Target, an alpha/beta hydrolase fold-3 domain-containing protein from Verrucomicrobiota: MSAYDAESDDKTISAKPNALVLFNPAMNIATLFRQRKTGDGPMTLELAEAITPNNFVSKDTPPAILFFGTADKLKAGGDEYVKKATELGLRTEMWSAADMPHGFFNKEPWIQVTAKKMDEFLASLGYLGGEPTIKLPENAPSLKHEN

Starting design, a minibinder of 69 residues: MKRIEIFEYPYDPEDPDEILAMVVVIEWDEDQITIRAGDLEITLSGRPIDEPALDRELLYEAFAAAFSR

The predicted pose of the binder on its target:
């Protein structure tokens, strides 16, 4: 319930971003924490719950674009986020890279491929004008639009 | 004030204490725009910021600084 920030009047000050660009985000941290074989680390369930983004999806959640490799174990949390966001009518895009692992976007050609998609997303929201100018390598692979 | 956040989460299942990282933050209002990415911070001010507010080439520079580490 009360993961609520201290009560400043949110009607006049927004703490939420206007858009999110998320590269293999951990959206279900508490779920991953509960699945651990040991409980000896310094993270507690209380902290895990407090930092789990999927616990805080609401009608005020901003437009978001998510990138995942399909071999990334974190993708399940992103899939859950997209389901919740879609049910709430939020602007949400999930783009995946076939057979790629966690961190795939840090290497060519995926650096350029994801940057171009990010540009297109931000432009669609009105934050960028014109077309992307980033150049893709020859025969660059495509992201799959999953939603 | 408007704000765009770009996140990477460098989660390591073998080290669950690793926390969520925000890699690029872009904030602006009618007077200025600030971009932060790692050690990079750029502020542009001195005239009204009109929509579309972002400079594509600066965005790519911030992205490269954050992700090519």
């Amino acid at each position: 319930m009360s993961a609520y920030d201290a009560e400043s009047d949110d009607k006049t000050i927004s703490a939420k971003p206007n858009a999110l660009v998320l590269f293999n985000p951990a959206m279900n941290i508490a779920t991953l924490f509960r699945q651990r074989k040991t409980g000896d680390g310094p993270m507690t369930l209380e902290l895990a719950e407090a930092i789990t983004p999927n616990n805080f999806v609401s009608k005020d959640t901003p437009p978001a674009i998510l990138f995942f490799g399909t071999a990334d174990k974190l993708k399940a949390g992103g899939d859950e986020y997209v389901k919740k966001a879609t049910e709430l009518g939020l602007r949400t895009e999930m783009w995946s890279a076939a057979d790629m692992p966690h961190g795939f976007f840090n290497k060519e050609p995926w650096i350029q491929v994801t940057a171009k998609k990010m540009d297109e997303f931000l432009a669609s929201l009105g934050y960028l004008g014109g077309e992307p100018t980033i150049k893709l390598p020859e025969n660059a692979p495509s992201l799959k639009h999953e939603n | 004030m408007k704000r765009i956040e770009i996140f990477e989460y460098p989660y390591d299942p073998e080290d669950p204490d690793e926390i969520l990282a925000m890699v690029v933050v872009i904030e602006w209002d009618e007077d200025q725009i600030t971009i932060r990415a790692g050690d990079l911070e750029i502020t542009l001010s001195g005239r009204p910021i009109d929509e579309p507010a972002l400079d594509r080439e600066l965005l790519y520079e911030a992205f490269a600084a954050a992700f090519s580490r």

The site ran along a target strand, Ala19 to Phe23, and across a neighbouring hydrophobic surface that included Phe105, Met118 and Leu122. In the starting model, the binder's first strand paired with that target strand, and the loop after it reached toward target Ile29, Leu32 and Arg36. The binder's helix lay on the hydrophobic surface, while its start and the preceding loop met target Asp119 and the target loop from Tyr127 to Ile134. All structures and outcomes here were computed, and none was measured. Each variant was compared with its parent, the best design up to that point.

The first variant carried Met1Leu, Glu5Arg and Pro16Arg. Met1 had grazed target Asn18, Pro16 had rested on target Arg36, and Glu5, in the paired strand, had lain against target Pro17 and Leu20. Predicted binding was weaker, and the starting design stayed as parent. No reliable bound arrangement emerged, so the contacts could not show which mutation was responsible.

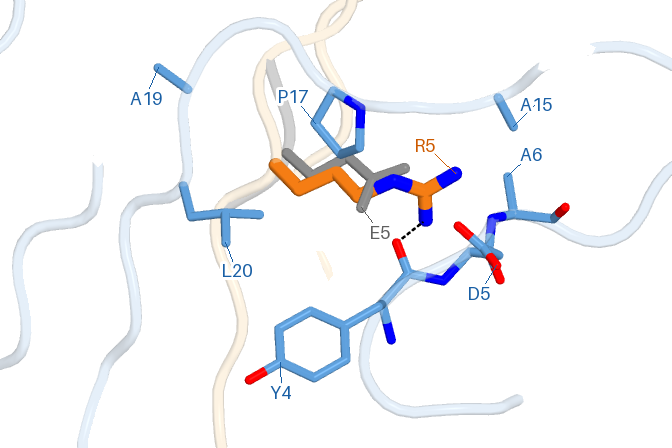
Glu5Arg near target Pro17, Ala19 and Leu20, with the old side chain in gray, the new one in orange and target residues in blue. These views use one predicted model apiece and draw its polar contacts as dashes; only those that persist from model to model count as bonds in the text.

Lys2Pro and Trp28Tyr changed the binder's first and second strands, where Lys2 had touched target Asn18 and Trp28 had touched target Tyr127. The modelled interface deteriorated, and the binder could not be placed with confidence. Proline may have distorted the start of the pairing strand, or the smaller ring at position 28 may have packed less well.

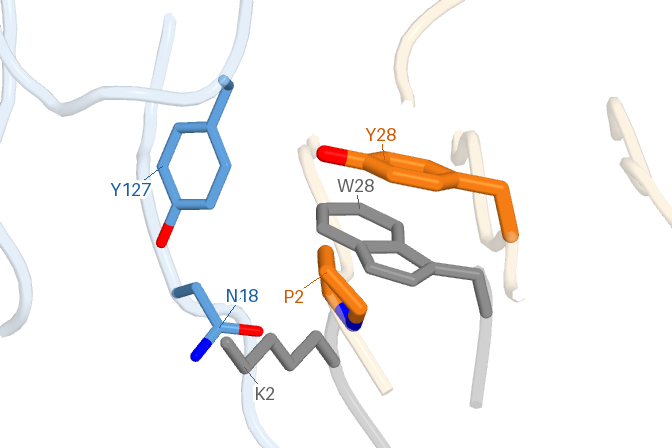
Lys2Pro and Trp28Tyr with target Asn18 and Tyr127.

Tyr9Glu and Ile19Phe both fell in the loop after the first strand. Tyr9 had lain against target Pro25, Ala26 and Ile29, with its backbone bonded to target His102, while Ile19 had made no lasting contact. Predicted binding was stronger, and this variant became the parent. Glu9 formed a backbone hydrogen bond with target Phe23, and Phe19 covered target Ala26, Ile29 and Ile51. Longer strand pairing, the new aromatic packing or both could have accounted for the gain.

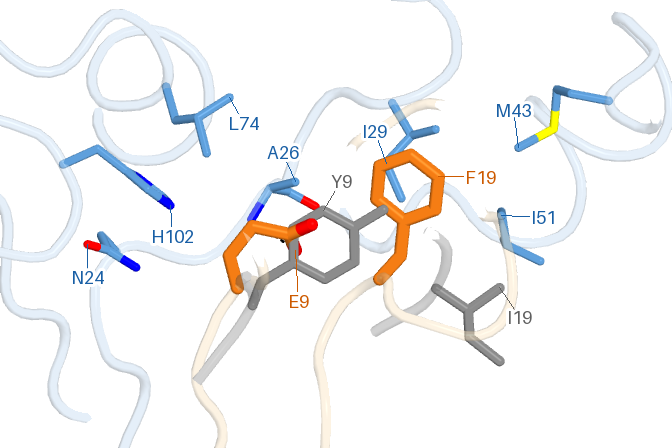
Tyr9Glu and Ile19Phe among target Ala26, Ile29, Ile51 and His102.

Phe7Ile was paired with Tyr11Glu. Phe7, in the first strand, had covered target Leu20 and Leu22, and Tyr11, in the loop, had leaned on target His102. The result was much weaker predicted binding. Ile7 kept the backbone pairing and the contact with target Leu22 but no longer reached Leu20, and Glu11 found no steady partner. Either loss of aromatic packing might have been costly.

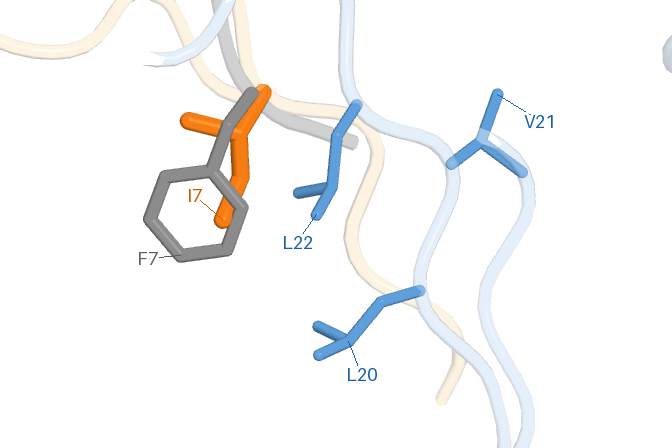
Phe7Ile beside target Leu20, Val21 and Leu22.

Phe7Ile appeared again, now with Glu14Leu and Phe67Gln. In the parent, Phe7 lay on target Leu20 and Leu22, loop residue Glu14 formed a salt bridge with target Arg36, and Phe67, at the helix end, touched target Phe23 and Phe105. The modelled interface improved, and all three mutations were carried forward. Leu14 settled among target Leu32, Phe33, Arg36 and Met43, a largely nonpolar patch that plausibly suited leucine, and Gln67 bonded to the backbone of target Phe105. Ile7 behaved as before, which cast suspicion on Tyr11Glu in the previous variant, although gains elsewhere could have masked a cost here.

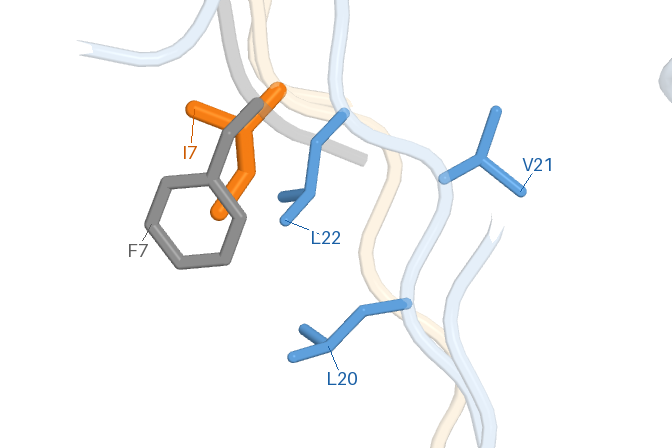
Phe7Ile against the target strand at Leu20, Val21 and Leu22.

Pro52Ile and Arg56Leu sat on either side of the start of the binder's helix. Pro52 had rested on target Tyr127 to Gly129. Arg56 had formed a salt bridge with target Asp119 and hydrogen bonds to the backbone of target Gly129 and Glu131. Predicted binding fell sharply, with no dependable model of the complex. Leucine cannot make those polar interactions, a likely cause, though losing the rigid proline may also have mattered.

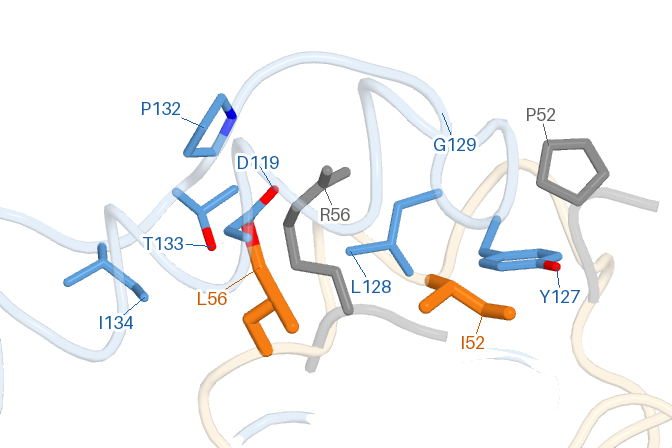
Arg56Leu and Pro52Ile near target Asp119, Tyr127, Gly129 and Thr133.

The next variant combined Tyr11Glu with Met22Asn. By now Tyr11 only brushed target His102, while Met22, in the second strand, lay against target Phe23. This pair weakened predicted binding. Glu11 touched target His102 and bonded to it through its backbone, but Asn22 lost hold of target Phe23. A short polar amide was probably a poor substitute for methionine beside that ring.

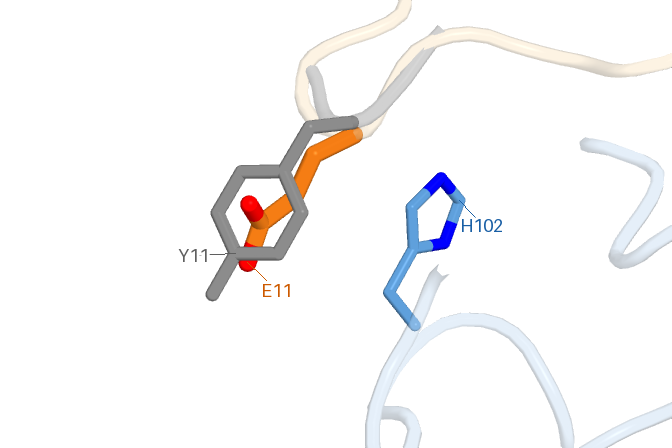
Tyr11Glu next to target His102.

Arg3Leu and Arg56Lys replaced two binder arginines. Arg3 had touched target Pro17 and paired with the backbone of Asn18, and Arg56 had linked target Asp119 to the nearby target loop. The modelled interface deteriorated badly, leaving the binder's position uncertain. Lysine kept the charge but lacks arginine's broad, hydrogen-bonding guanidinium group. That difference may have mattered, but it could not be separated from the change at position 3.

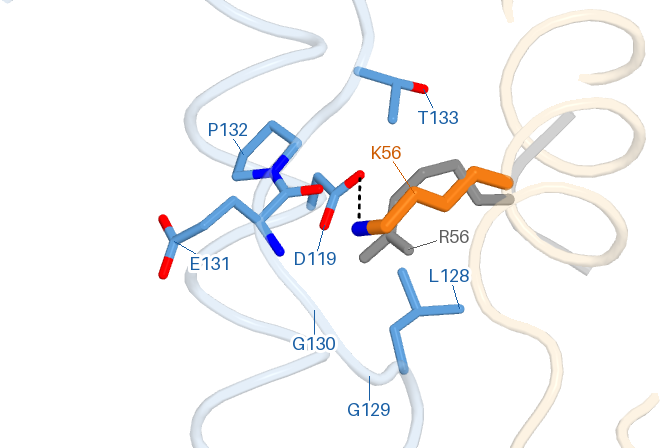
Arg56Lys with target Asp119 and the loop from Leu128 to Thr133.

Glu9Pro came with Ser68Ala. Glu9 had made backbone hydrogen bonds to target Phe23 and His102 and touched Pro25 and Ala26, whereas Ser68, in the helix, had no regular target partner. Binding was predicted to be stronger, and the variant took over as parent. Pro9 gave up those hydrogen bonds and nestled against target Asn24 and Pro25, and Ala68 stayed off the interface. Proline may have stiffened the exit from the strand in a useful shape, and alanine may have steadied the helix.

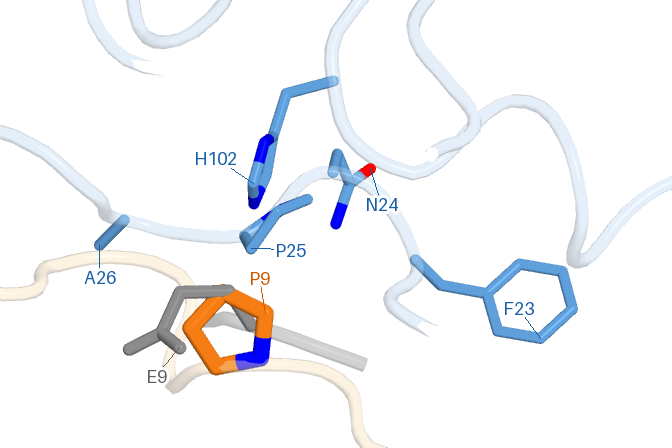
Glu9Pro beside target Phe23, Asn24, Pro25 and His102.

Glu8Val was tried with Tyr11Glu. Glu8, at the end of the first strand, had leaned on target Phe105, and Tyr11 had no persistent contact in this parent. Predicted binding was far weaker. Val8 still touched target Phe105 and Glu11 remained free, but binder Pro9 lost target Pro25 and binder Met22 lost target Phe23. The damage may therefore have come through shifts in neighbouring residues.

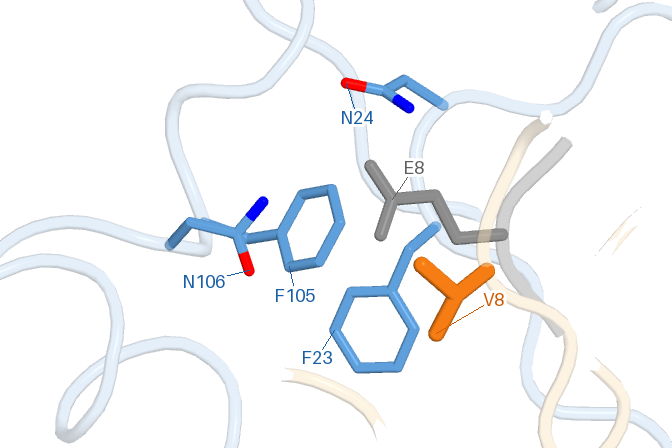
Glu8Val among target Phe23, Asn24, Phe105 and Asn106.

Arg3Asn and Pro52Tyr altered the strand residue beside target Pro17 and Asn18 and the loop residue on target Tyr127 to Gly129. A large drop in predicted binding followed, and no trustworthy placement was found. Each position had now featured in two heavy losses, always with another mutation, which suggested sensitivity without establishing it.

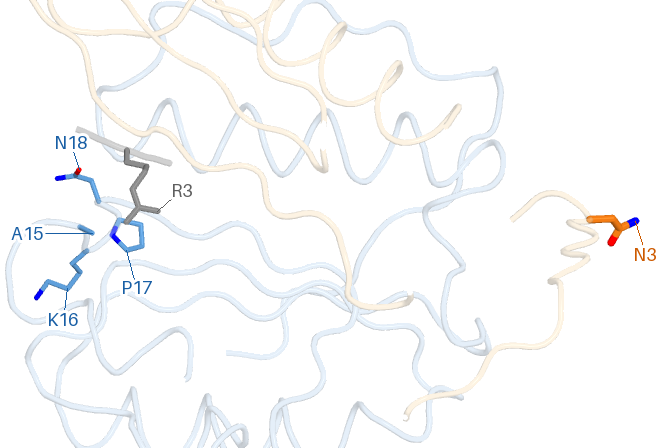
Arg3Asn, with the variant laid onto the parent's pose, near target Ala15, Lys16, Pro17 and Asn18.

Glu5Ile and Gln67Leu made two polar positions hydrophobic. Glu5 had touched target Pro17 from the paired strand, and Gln67 had hydrogen-bonded to target Asn106 and the backbone of Phe105. The modelled interface deteriorated markedly. Ile5 added packing on target Leu20, and Leu67 lay on target Phe105 and Ile111, but the glutamine's hydrogen bonds were gone and binder Ile6 lost target Met118. The extra nonpolar contact apparently did not repay what it displaced.

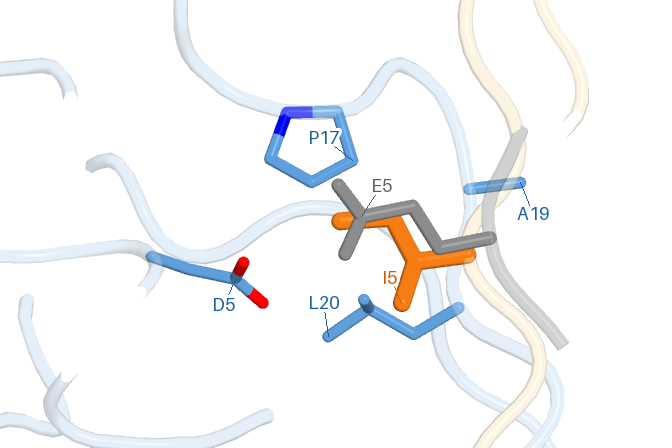
Glu5Ile near target Asp5, Pro17, Ala19 and Leu20.

In the variant with Ile7Thr and Glu51Asp, the replaced isoleucine had sat on target Leu22, while the loop glutamate had only skimmed target Gly126 and Tyr127. Predicted binding was much weaker, and the complex could not be modelled reliably. Threonine is branched like isoleucine but smaller and more polar, so poorer packing on the target strand was a plausible, unproven cause.

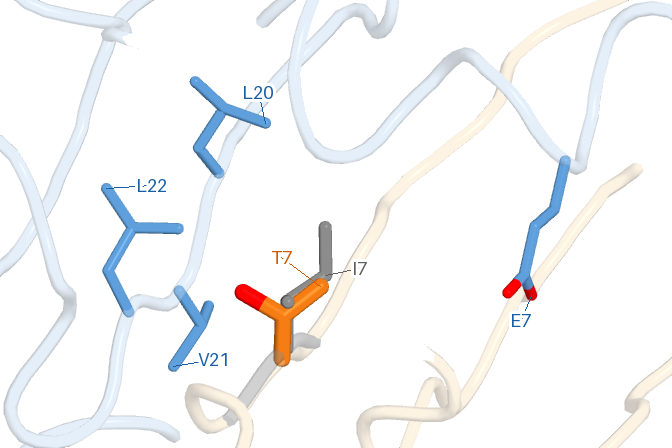
Ile7Thr with target Glu7, Leu20, Val21 and Leu22.

Pro9Glu restored an earlier residue, alongside Ala65Leu and Ala66Val in the helix. Pro9 had rested on target Asn24 and Pro25, and neither alanine had engaged the target consistently. The variant had weaker predicted binding than its parent. Glu9 regained its backbone bond with target Phe23, Leu65 made no lasting contact, and Val66 just reached target Phe105. This fitted a preference for proline at position 9, although valine, a poorer helix former than alanine, could also have contributed.

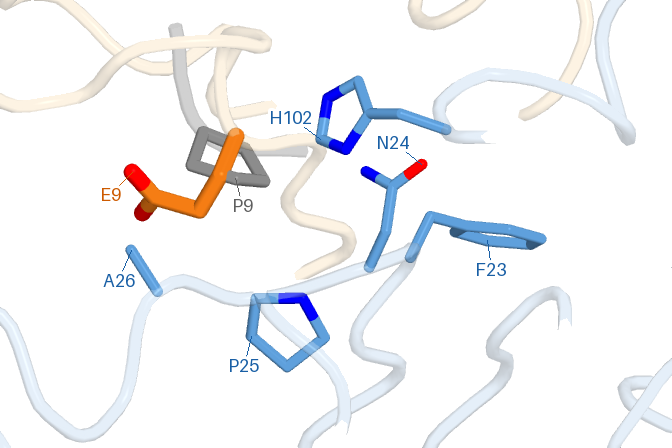
Pro9Glu beside target Phe23 to Ala26 and His102.

Glu8Val, Pro9Glu and Asp55Pro were made together. Glu8 had touched target Phe105, Pro9 had touched target Asn24 and Pro25, and Asp55, just before the helix, had grazed target Leu128. The modelled interface was far poorer. Val8 met target Phe23 and Phe105, and Glu9 added hydrogen bonds, including one to target Tyr4, while Pro55 had no steady partner. Binder Met22, however, lost target Phe23, and binder Gln67 lost its bond to target Asn106, perhaps outweighing the additions.

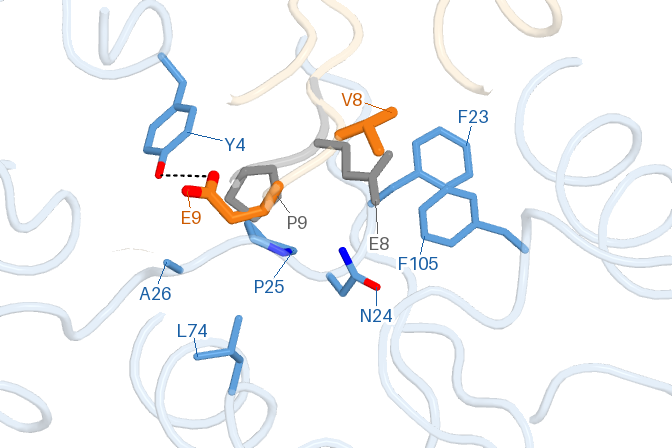
Pro9Glu and Glu8Val among target Tyr4, Phe23, Pro25 and Phe105.

Glu8Val and Pro9Glu were then tested without the change at position 55, replacing the same residues beside target Phe105, Asn24 and Pro25. Again predicted binding was much weaker, so Asp55Pro was not needed for the loss. Val8 once more reached target Phe23 as binder Met22 left it, and binder Gln67 again let go of target Asn106. Every variant containing Glu8Val had fared very poorly, suggesting that valine disturbed this corner, though it was never tested alone.

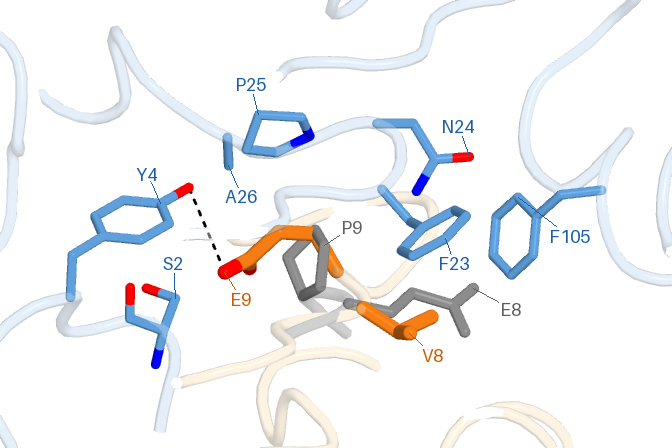
Pro9Glu and Glu8Val with target Phe23, Asn24, Ala26 and Phe105.

Ala53Lys was combined with Phe63Leu. Ala53, in the loop, had shared a backbone hydrogen bond with target Tyr127, and Phe63, in the helix, had fitted against target Phe23, Ala115 and Met118. The modelled interface deteriorated greatly. Leu63 no longer reached target Ala115, and Lys53 exchanged the backbone pairing for a bond to target Gly126 and packing on Tyr127. An underfilled hydrophobic surface and a displaced loop were both credible explanations.

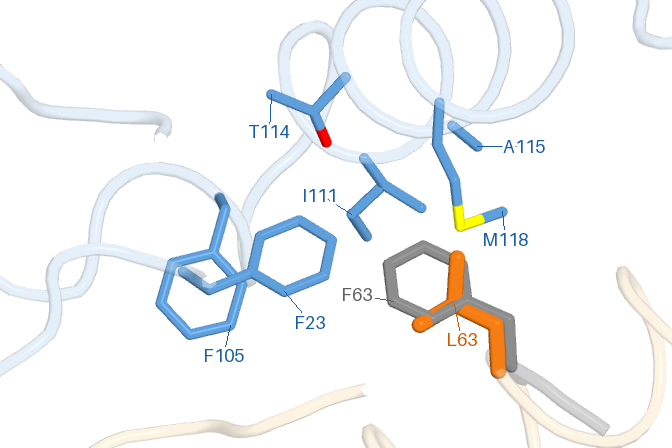
Phe63Leu among target Phe23, Phe105, Ala115 and Met118.

Ala53Lys next accompanied Tyr11Glu, changing the alanine paired with target Tyr127 and a tyrosine that had no regular contact. Predicted binding dropped steeply. Glu11 stayed unengaged, Lys53 again bonded to target Gly126, and binder Ile4 and Pro52 both lost their packing on target Tyr127. The long lysine seemed to unsettle that region, but Tyr11Glu had also appeared only in losing variants.

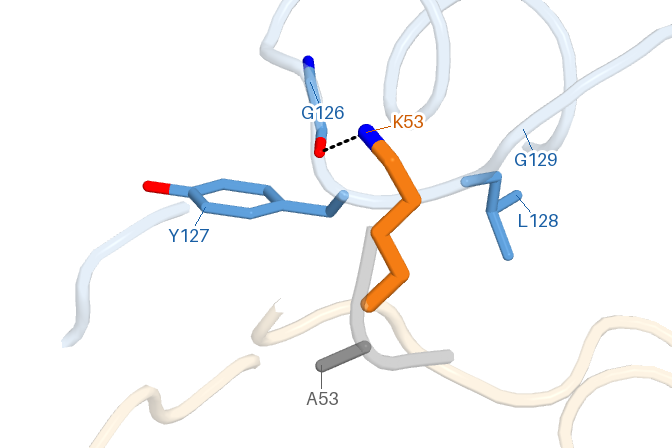
Ala53Lys beside the target loop from Gly126 to Gly129.

Trp28Met and Tyr60Trp changed two binder aromatics. Trp28 had lain against target Tyr127, and Tyr60, in the helix, had touched target Ile134 and hydrogen-bonded to target Asp119 and the backbone of Thr133. Binding was predicted to be far weaker, with no well-defined bound position. Tryptophan is bulkier than tyrosine and lacks its hydroxyl, so it may have broken that polar network. Losing the ring at position 28 could also have harmed packing or folding.

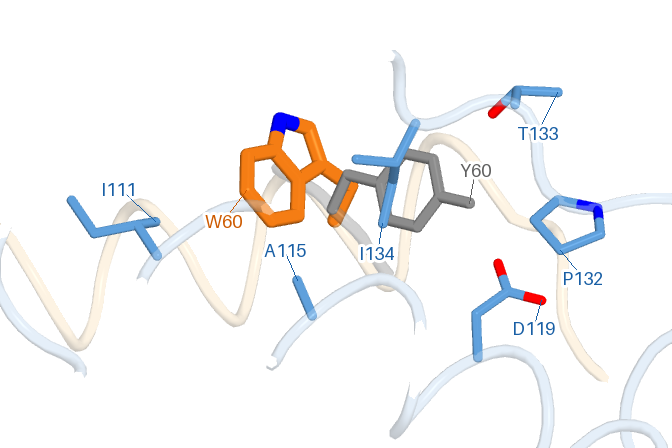
Tyr60Trp near target Ala115, Asp119, Thr133 and Ile134.

The best design was the variant that introduced Glu9Pro and Ser68Ala: MKRIEIIEPPYDPLDPDEFLAMVVVIEWDEDQITIRAGDLEITLSGRPIDEPALDRELLYEAFAAAQAR

It differed from the start by Phe7Ile, Tyr9Pro, Glu14Leu, Ile19Phe, Phe67Gln and Ser68Ala. Its predicted binding was far stronger than that of the starting design, and its interface was modelled with confidence.

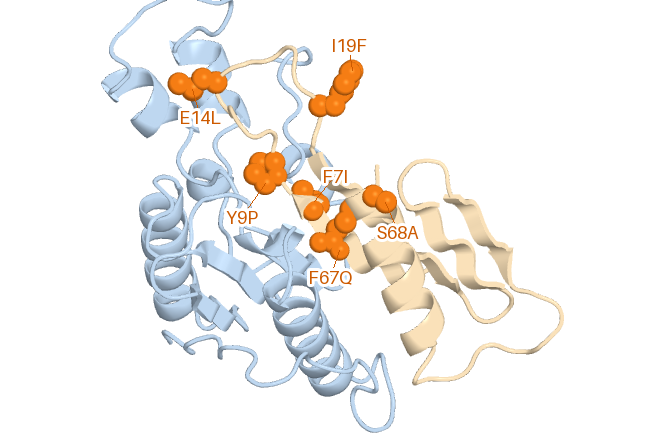
The whole final complex, with the target in pale blue, the binder in pale orange and side chains that differ from the start as orange spheres.

The predictions favored a binder whose residues 3 to 7 paired through the backbone with target Asn18 to Phe23, with hydrophobic side chains at binder positions 4, 6 and 7. In the following loop they favored proline at 9 and leucine at 14, the latter against target Leu32 and Phe33. Binder Phe19 and Ala68 arrived in improved variants but held no steady target contact in the final model. Binder Met22, Leu59 and Phe63 supplied nonpolar cover for target Phe23, Met118 and Leu122, while binder Trp28 and Pro52 to Leu54 enclosed target Tyr127. The favored polar anchors were arginine at 56 and tyrosine at 60, facing target Asp119 and the adjacent loop backbone, and glutamine at 67, facing target Phe105 and Asn106.

Because mutations always came in groups, the warnings at single positions remained inferences. The predictions went against variants that replaced binder Arg3, Glu5, Trp28, Pro52, Arg56 or Tyr60, made position 7 or 22 polar, shrank Phe63, or introduced Val8, Glu11 or Lys53. They favored preserving the existing packing and polar anchors over adding new contacts at their expense.